Interviewer: The target is a tyrosine-type recombinase/integrase from Desulfovibrio, possibly just one domain: MTLNDAFDLYQQLVLSSSSKRGITTETGRWQHHIAPFLGNFPLEEIRNLQIIQLKRKVEMKNLSPQSVYHCLSLVRRVLRRAVEWELYPGPVPVFRMPQFDNRRLRFLSEPEAAFLLQTLGTRSELWRDIAVFALHTGMRASEIYHLMPSHIDINHRFVRVYDTKNSLNRSIPLN

The starting binder is a nanobody: QVQLVESGGGLVQPGRSLRLSCAASGYTLEGSTVAWYRQAPGKQRELVASILRGDSTYYADSVKGRFTISRDNGKNTVYLQMNSLKPEDTAVYYCNVYPGNYWGQGTQVTVSS

Here is the predicted structure of the unmutated complex.
Amino acid sequence: MTLNDAFDLYQQLVLSSSSKRGITTETGRWQHHIAPFLGNFPLEEIRNLQIIQLKRKVEMKNLSPQSVYHCLSLVRRVLRRAVEWELYPGPVPVFRMPQFDNRRLRFLSEPEAAFLLQTLGTRSELWRDIAVFALHTGMRASEIYHLMPSHIDINHRFVRVYDTKNSLNRSIPLN
Amino acid sequence: QVQLVESGGGLVQPGRSLRLSCAASGYTLEGSTVAWYRQAPGKQRELVASILRGDSTYYADSVKGRFTISRDNGKNTVYLQMNSLKPEDTAVYYCNVYPGNYWGQGTQVTVSS
């Protein structure tokens, strides 16, 4: 019984009640990041070292800590189900999950909005106008930054300016 | 481009047998995971049997010992041999494959006196 076999049963018994998009996302994550390294391993050969090596391999792809977390979480869920279904005795390996920040649920303050609009004005009048509209409709800070195209690079500059004041937190400061 | 065509369904008496076939085009079944699901009226679709990439098999408890899943790689076809059929086996039977999550259109099986 390989890890791919366990994942296929996981898809059939667990993911079968999920949305089509949810199944596609989990399947794509498995095929691109997990299967190439661990997919053909027998379940009993997947130990703490293999999980450490998987984490390193996924991190080397420059994926976000959130994406690394989701890859590791998926493998852990599959292995826990495999033990539950008596496909192998376990034990399930130890997973050291990456830390990441999802505190993107605040609104921009007036000084932060002014800084954003000034910065966009030096790069793109179109995206400055889109940001003005988004601010008037009450969008949250993280929603506004996710509208911006990556080639504008405004999120990186804005985060770097405020990061120097909060070494442990990577949020835009609230008033 | 991928097509899965189920066949072999029909109306049979309790205790009789049927063999379902799932033939694939545009997709190679050898080395893939192939499953049979069924859905009875008013019920959720359920996994019946699966043949995994390494040819290990899984069966739902309700069909263990009565149903057998197998593949013929030369014909690019997977079979479900259904023996000792019961009225509760009445359903539409669907073939499914991984990777890709492709489905066939289903074949009706009716077990009735």

Where do they meet?

Designer: At target residues M1 and T2, in a loop, and N4, D5, D8, L9, Q11, Q12 and L13, in helical structure. Numbering is sequential along each chain, with no antibody scheme. Every structure and binding effect here comes from computation rather than experiment.

The binder's T33, in CDR1, hydrogen-bonds to target D8. In CDR2, R53 forms a salt bridge with D8, S50 hydrogen-bonds to Q12, and L52 and Y58 cover a hydrophobic patch around L9. Framework residues Y37 and L47 rest against Q12, and Y98 in CDR3 against Q11.

Interviewer: Each trial modifies the parent sequence, the best design so far. What do L52F and N101F do?

Designer: The modelled interaction gets stronger, and both are kept. F52 retains leucine's contacts with target M1, D5 and L9 and adds D8. In CDR3, N101 only grazes target I23, whereas F101 lies against I23 and Q11. Binder Y98 also gains a hydrogen bond to Q11. The larger rings plausibly bury more surface, but neither can be credited alone.

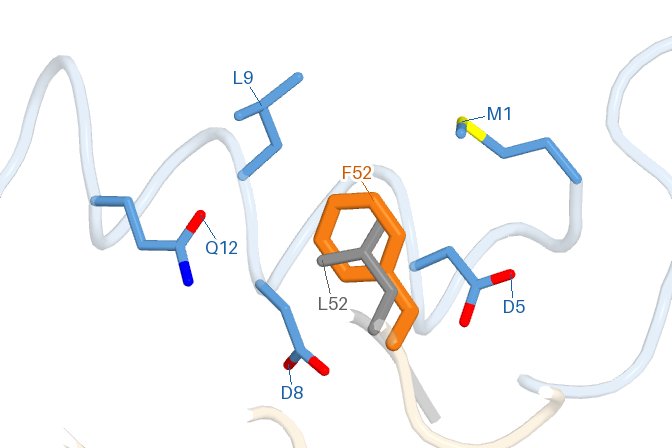
L52F near target M1, D5, D8, L9 and Q12, with the old side chain gray, the new one orange and target residues blue. These views use one predicted model apiece and draw its polar contacts as dashes; a bond that most other predictions lack is treated as absent in the text.

Interviewer: What about T33I?

Designer: It is predicted to destabilize the complex greatly, and no reliable binding arrangement emerges. Threonine both touches target D8 and hydrogen-bonds to it. Isoleucine is similarly branched but has no hydroxyl, so it probably leaves that carboxylate short of a partner.

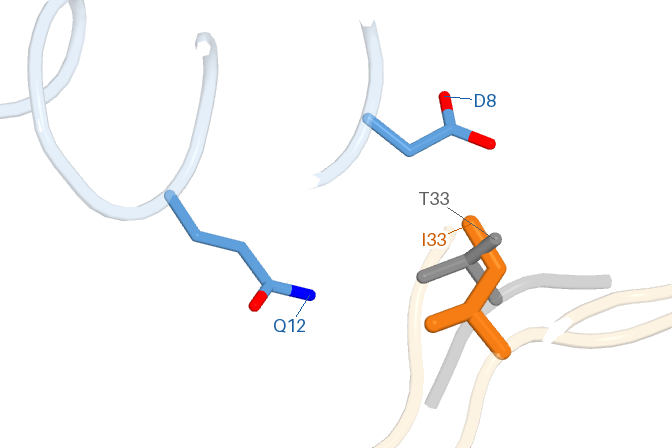
T33I beside target D8 and Q12.

Interviewer: And R53T?

Designer: The modelled interaction gets much weaker, with the binder's placement uncertain. Arginine lies along target N4 and pairs with the negative charge of D8. Short, neutral threonine presumably cannot replace that reach or charge.

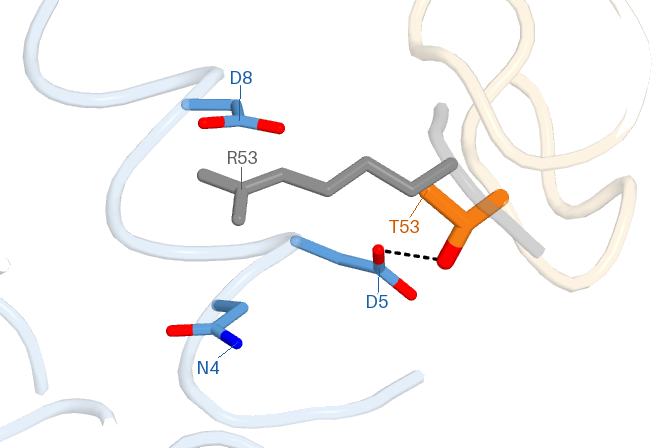
R53T with target N4, D5 and D8.

Interviewer: How does F101Y fare?

Designer: It is predicted to be harmless, though no improvement, so F101 stays. Tyrosine gives up phenylalanine's contacts with target Q11 and I23, and binder Y98 loses its hydrogen bond to Q11. Those contacts seem to contribute little here.

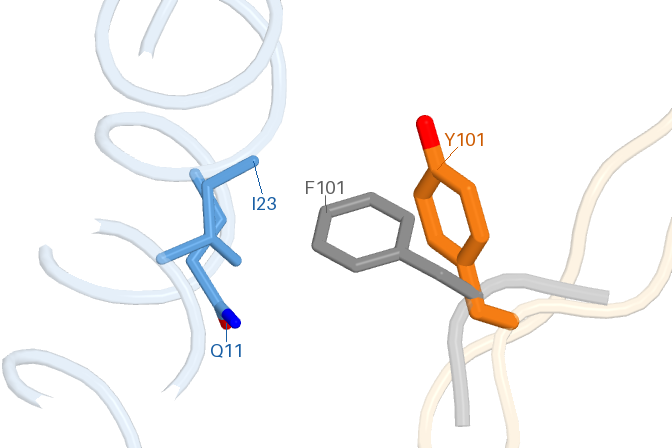
F101Y with target Q11 and I23.

Interviewer: What happens with G54T and Y98H?

Designer: Together they are predicted to stabilize the complex, and both enter the parent sequence. G54 has no steady contact, while T54 sits against target D5 and hydrogen-bonds to it, as does the backbone of binder R53. H98 keeps tyrosine's hydrogen bond and packing with Q11 but lets go of D8 and T27. Giving the acidic D5 new donors may explain the gain, although the mutations aren't separated.

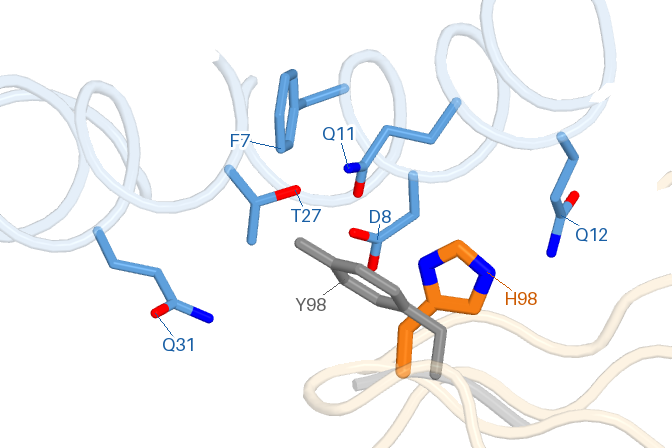
Y98H among target F7, D8, Q11, Q12, T27 and Q31.

Interviewer: What comes of F52P with R53N?

Designer: The pair is predicted to be very harmful, leaving no trustworthy model of the complex. Proline lacks the ring that covers target M1 and L9, and it constrains the backbone. Asparagine cannot form arginine's salt bridge with D8. Either change could be responsible.

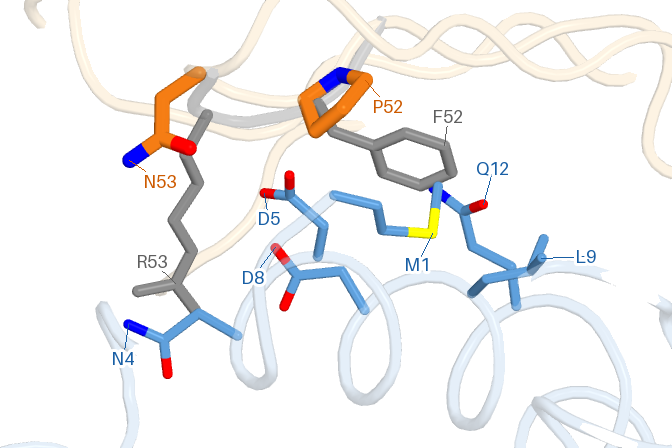
F52P and R53N overlaid on the parent's pose, with target M1, N4, D5, D8, L9 and Q12.

Interviewer: And T54K with F101G?

Designer: The modelled interaction gets far weaker. Lysine might seem suited to target D5, yet it only brushes T2, D5 and N40, giving up threonine's hydrogen bond, though binder S56 gains one to D5. G101 loses the contacts with Q11 and I23, and binder H98 stops packing against Q11. Since F101Y sheds the same position 101 contacts harmlessly, I suspect T54K, but glycine could also loosen CDR3.

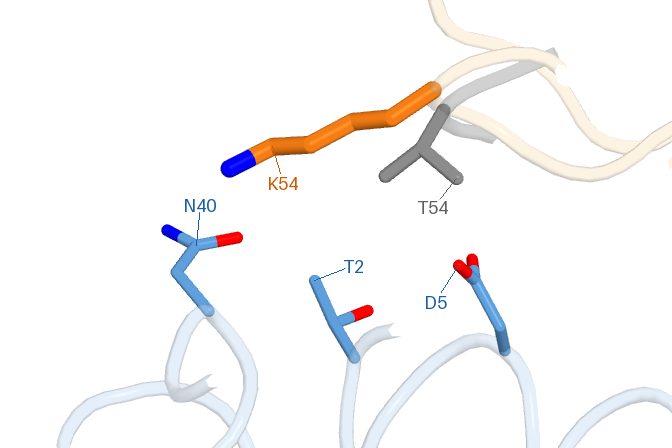
T54K near target T2, D5 and N40.

Interviewer: What about F52A with H98Y?

Designer: A large destabilization is predicted, and the binder can't be placed with confidence. Alanine removes the ring spanning target M1, D5, D8 and L9, while tyrosine replaces the histidine bonded to Q11. Earlier parents accommodate Y98, which points toward F52A without isolating it.

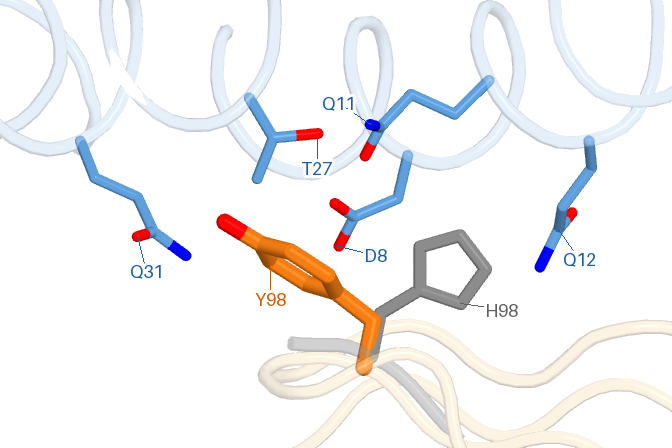
H98Y overlaid on the parent's pose, with target D8, Q11, Q12, T27 and Q31.

Interviewer: What does G100K do in CDR3?

Designer: It is predicted to be helpful and is carried forward. Neither glycine nor lysine steadily touches the target, so direct contacts don't explain this. Elsewhere, binder S56 now meets target M1 and Y58 meets L13, while Y37 leaves Q12. Altered loop shape or added positive charge might contribute.

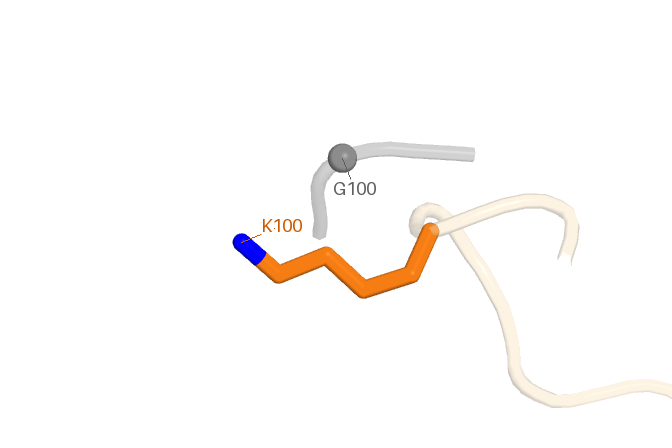
G100K, with no target residue close enough to draw.

Interviewer: And R53F?

Designer: It is predicted to destabilize the complex severely, with no dependable docking. Arginine provides packing against target N4, a backbone hydrogen bond to D5 and the salt bridge to D8. Phenylalanine is large but uncharged, so bulk alone apparently isn't enough.

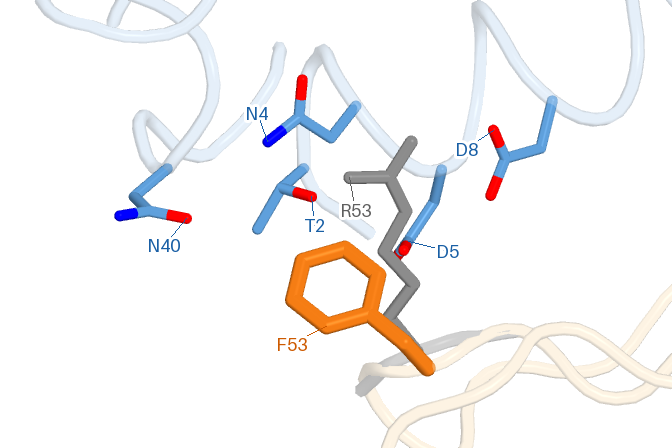
R53F overlaid on the parent's pose, with target T2, N4, D5, D8 and N40.

Interviewer: How about F52N?

Designer: The modelled interaction gets much weaker, and the binding geometry becomes uncertain. Smaller, polar asparagine is likely a poor cover for target M1 and L9. Leucine and phenylalanine both fit, suggesting this position needs a sizeable hydrophobic side chain.

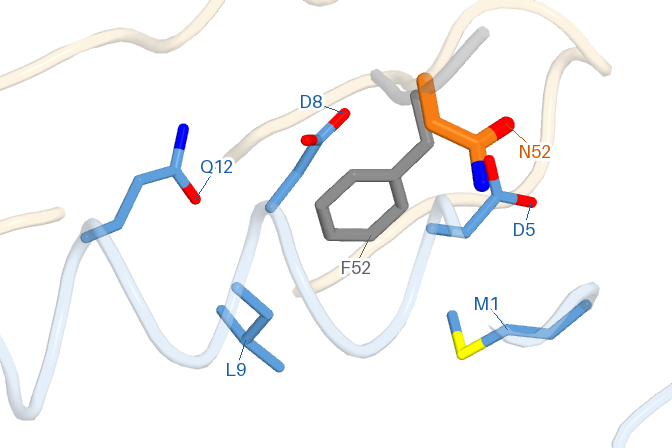
F52N overlaid on the parent's pose, with target M1, D5, D8, L9 and Q12.

Interviewer: What does P99A change?

Designer: Predicted binding is about the same, and the parent sequence keeps proline. P99 only skims target Q11 and alanine makes no steady contact, so there seems little to lose.

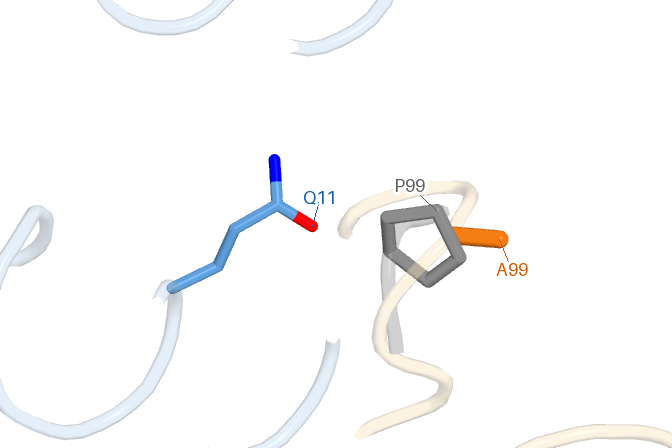
P99A near target Q11.

Interviewer: And S50T?

Designer: This is predicted to be harmless, with no gain, so serine remains. Both hydroxyls hydrogen-bond to target Q12, which probably explains the tie. Binder R53 trades its backbone hydrogen bond to D5 for a bond to the backbone of N4.

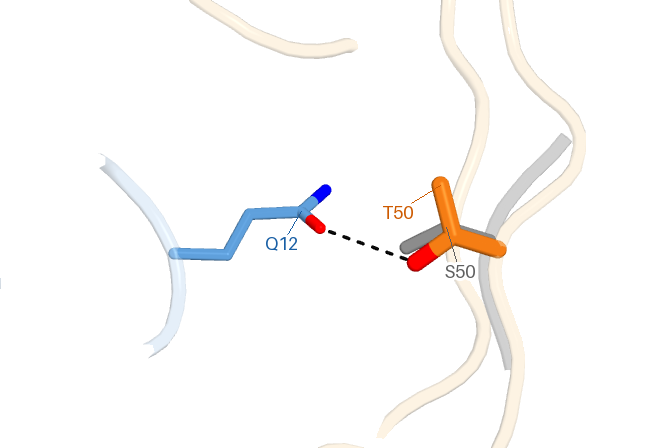
S50T beside target Q12.

Interviewer: What about S56R with Y58A?

Designer: They are predicted to be highly harmful, and no convincing complex forms in the model. In the parent, S56 touches target M1 and Y58 covers L9 and L13. Alanine could expose those leucines and arginine could crowd M1, but their effects can't be separated.

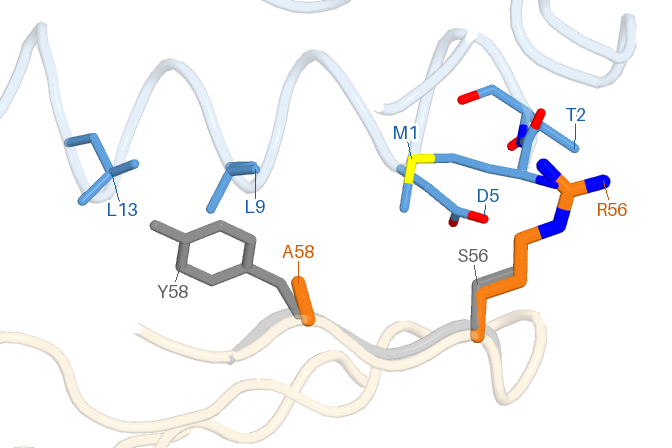
S56R and Y58A overlaid on the parent's pose, with target M1, T2, D5, L9 and L13.

Interviewer: And R53S with H98Y?

Designer: The modelled interaction gets substantially weaker. S53 hydrogen-bonds to target D5 through both backbone and side chain, but loses the N4 contact and D8 salt bridge. H98 by now touches D8, Q11 and Q12, whereas Y98 loses D8 and the hydrogen bond to Q11. Binder T54 also stops packing against D5. The missing salt bridge fits the other position 53 results, though H98Y may contribute.

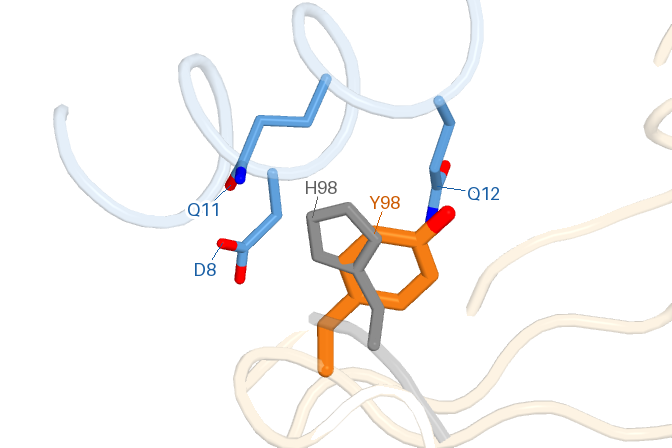
H98Y with target D8, Q11 and Q12.

Interviewer: Which design is best overall?

Designer: The one carrying L52F, G54T, Y98H, G100K and N101F. Its modelled interaction is far stronger than the starting design's, and its interface is confidently predicted: QVQLVESGGGLVQPGRSLRLSCAASGYTLEGSTVAWYRQAPGKQRELVASIFRTDSTYYADSVKGRFTISRDNGKNTVYLQMNSLKPEDTAVYYCNVHPKFYWGQGTQVTVSS

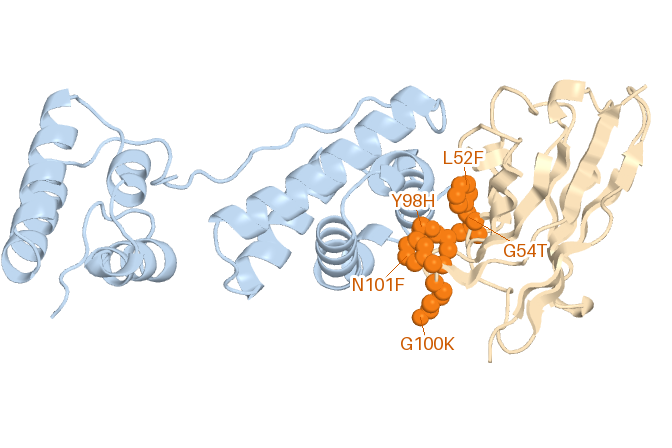
The final complex, with the target pale blue, the binder pale orange and side chains differing from the start as orange spheres.

Interviewer: What does this target want from a binder?

Designer: The predictions favor two partners for target D8: the hydroxyl of binder T33 and the long, positive R53. They favor a large hydrophobic residue at binder position 52, over M1 and L9, with Y58 and L47 extending the cover to L13. The preferred design also supplies polar partners: T54 for D5, H98 for Q11, and serine, or equally threonine, at 50 for Q12. The evidence for T54, Y58 and H98 comes only from paired mutations. Binder positions 99 and 101 tolerate some change, and K100 appears to help indirectly.

Avoid removing the hydroxyl at 33, neutralizing 53, or making 52 small or polar, since every design that does so has much weaker predicted binding.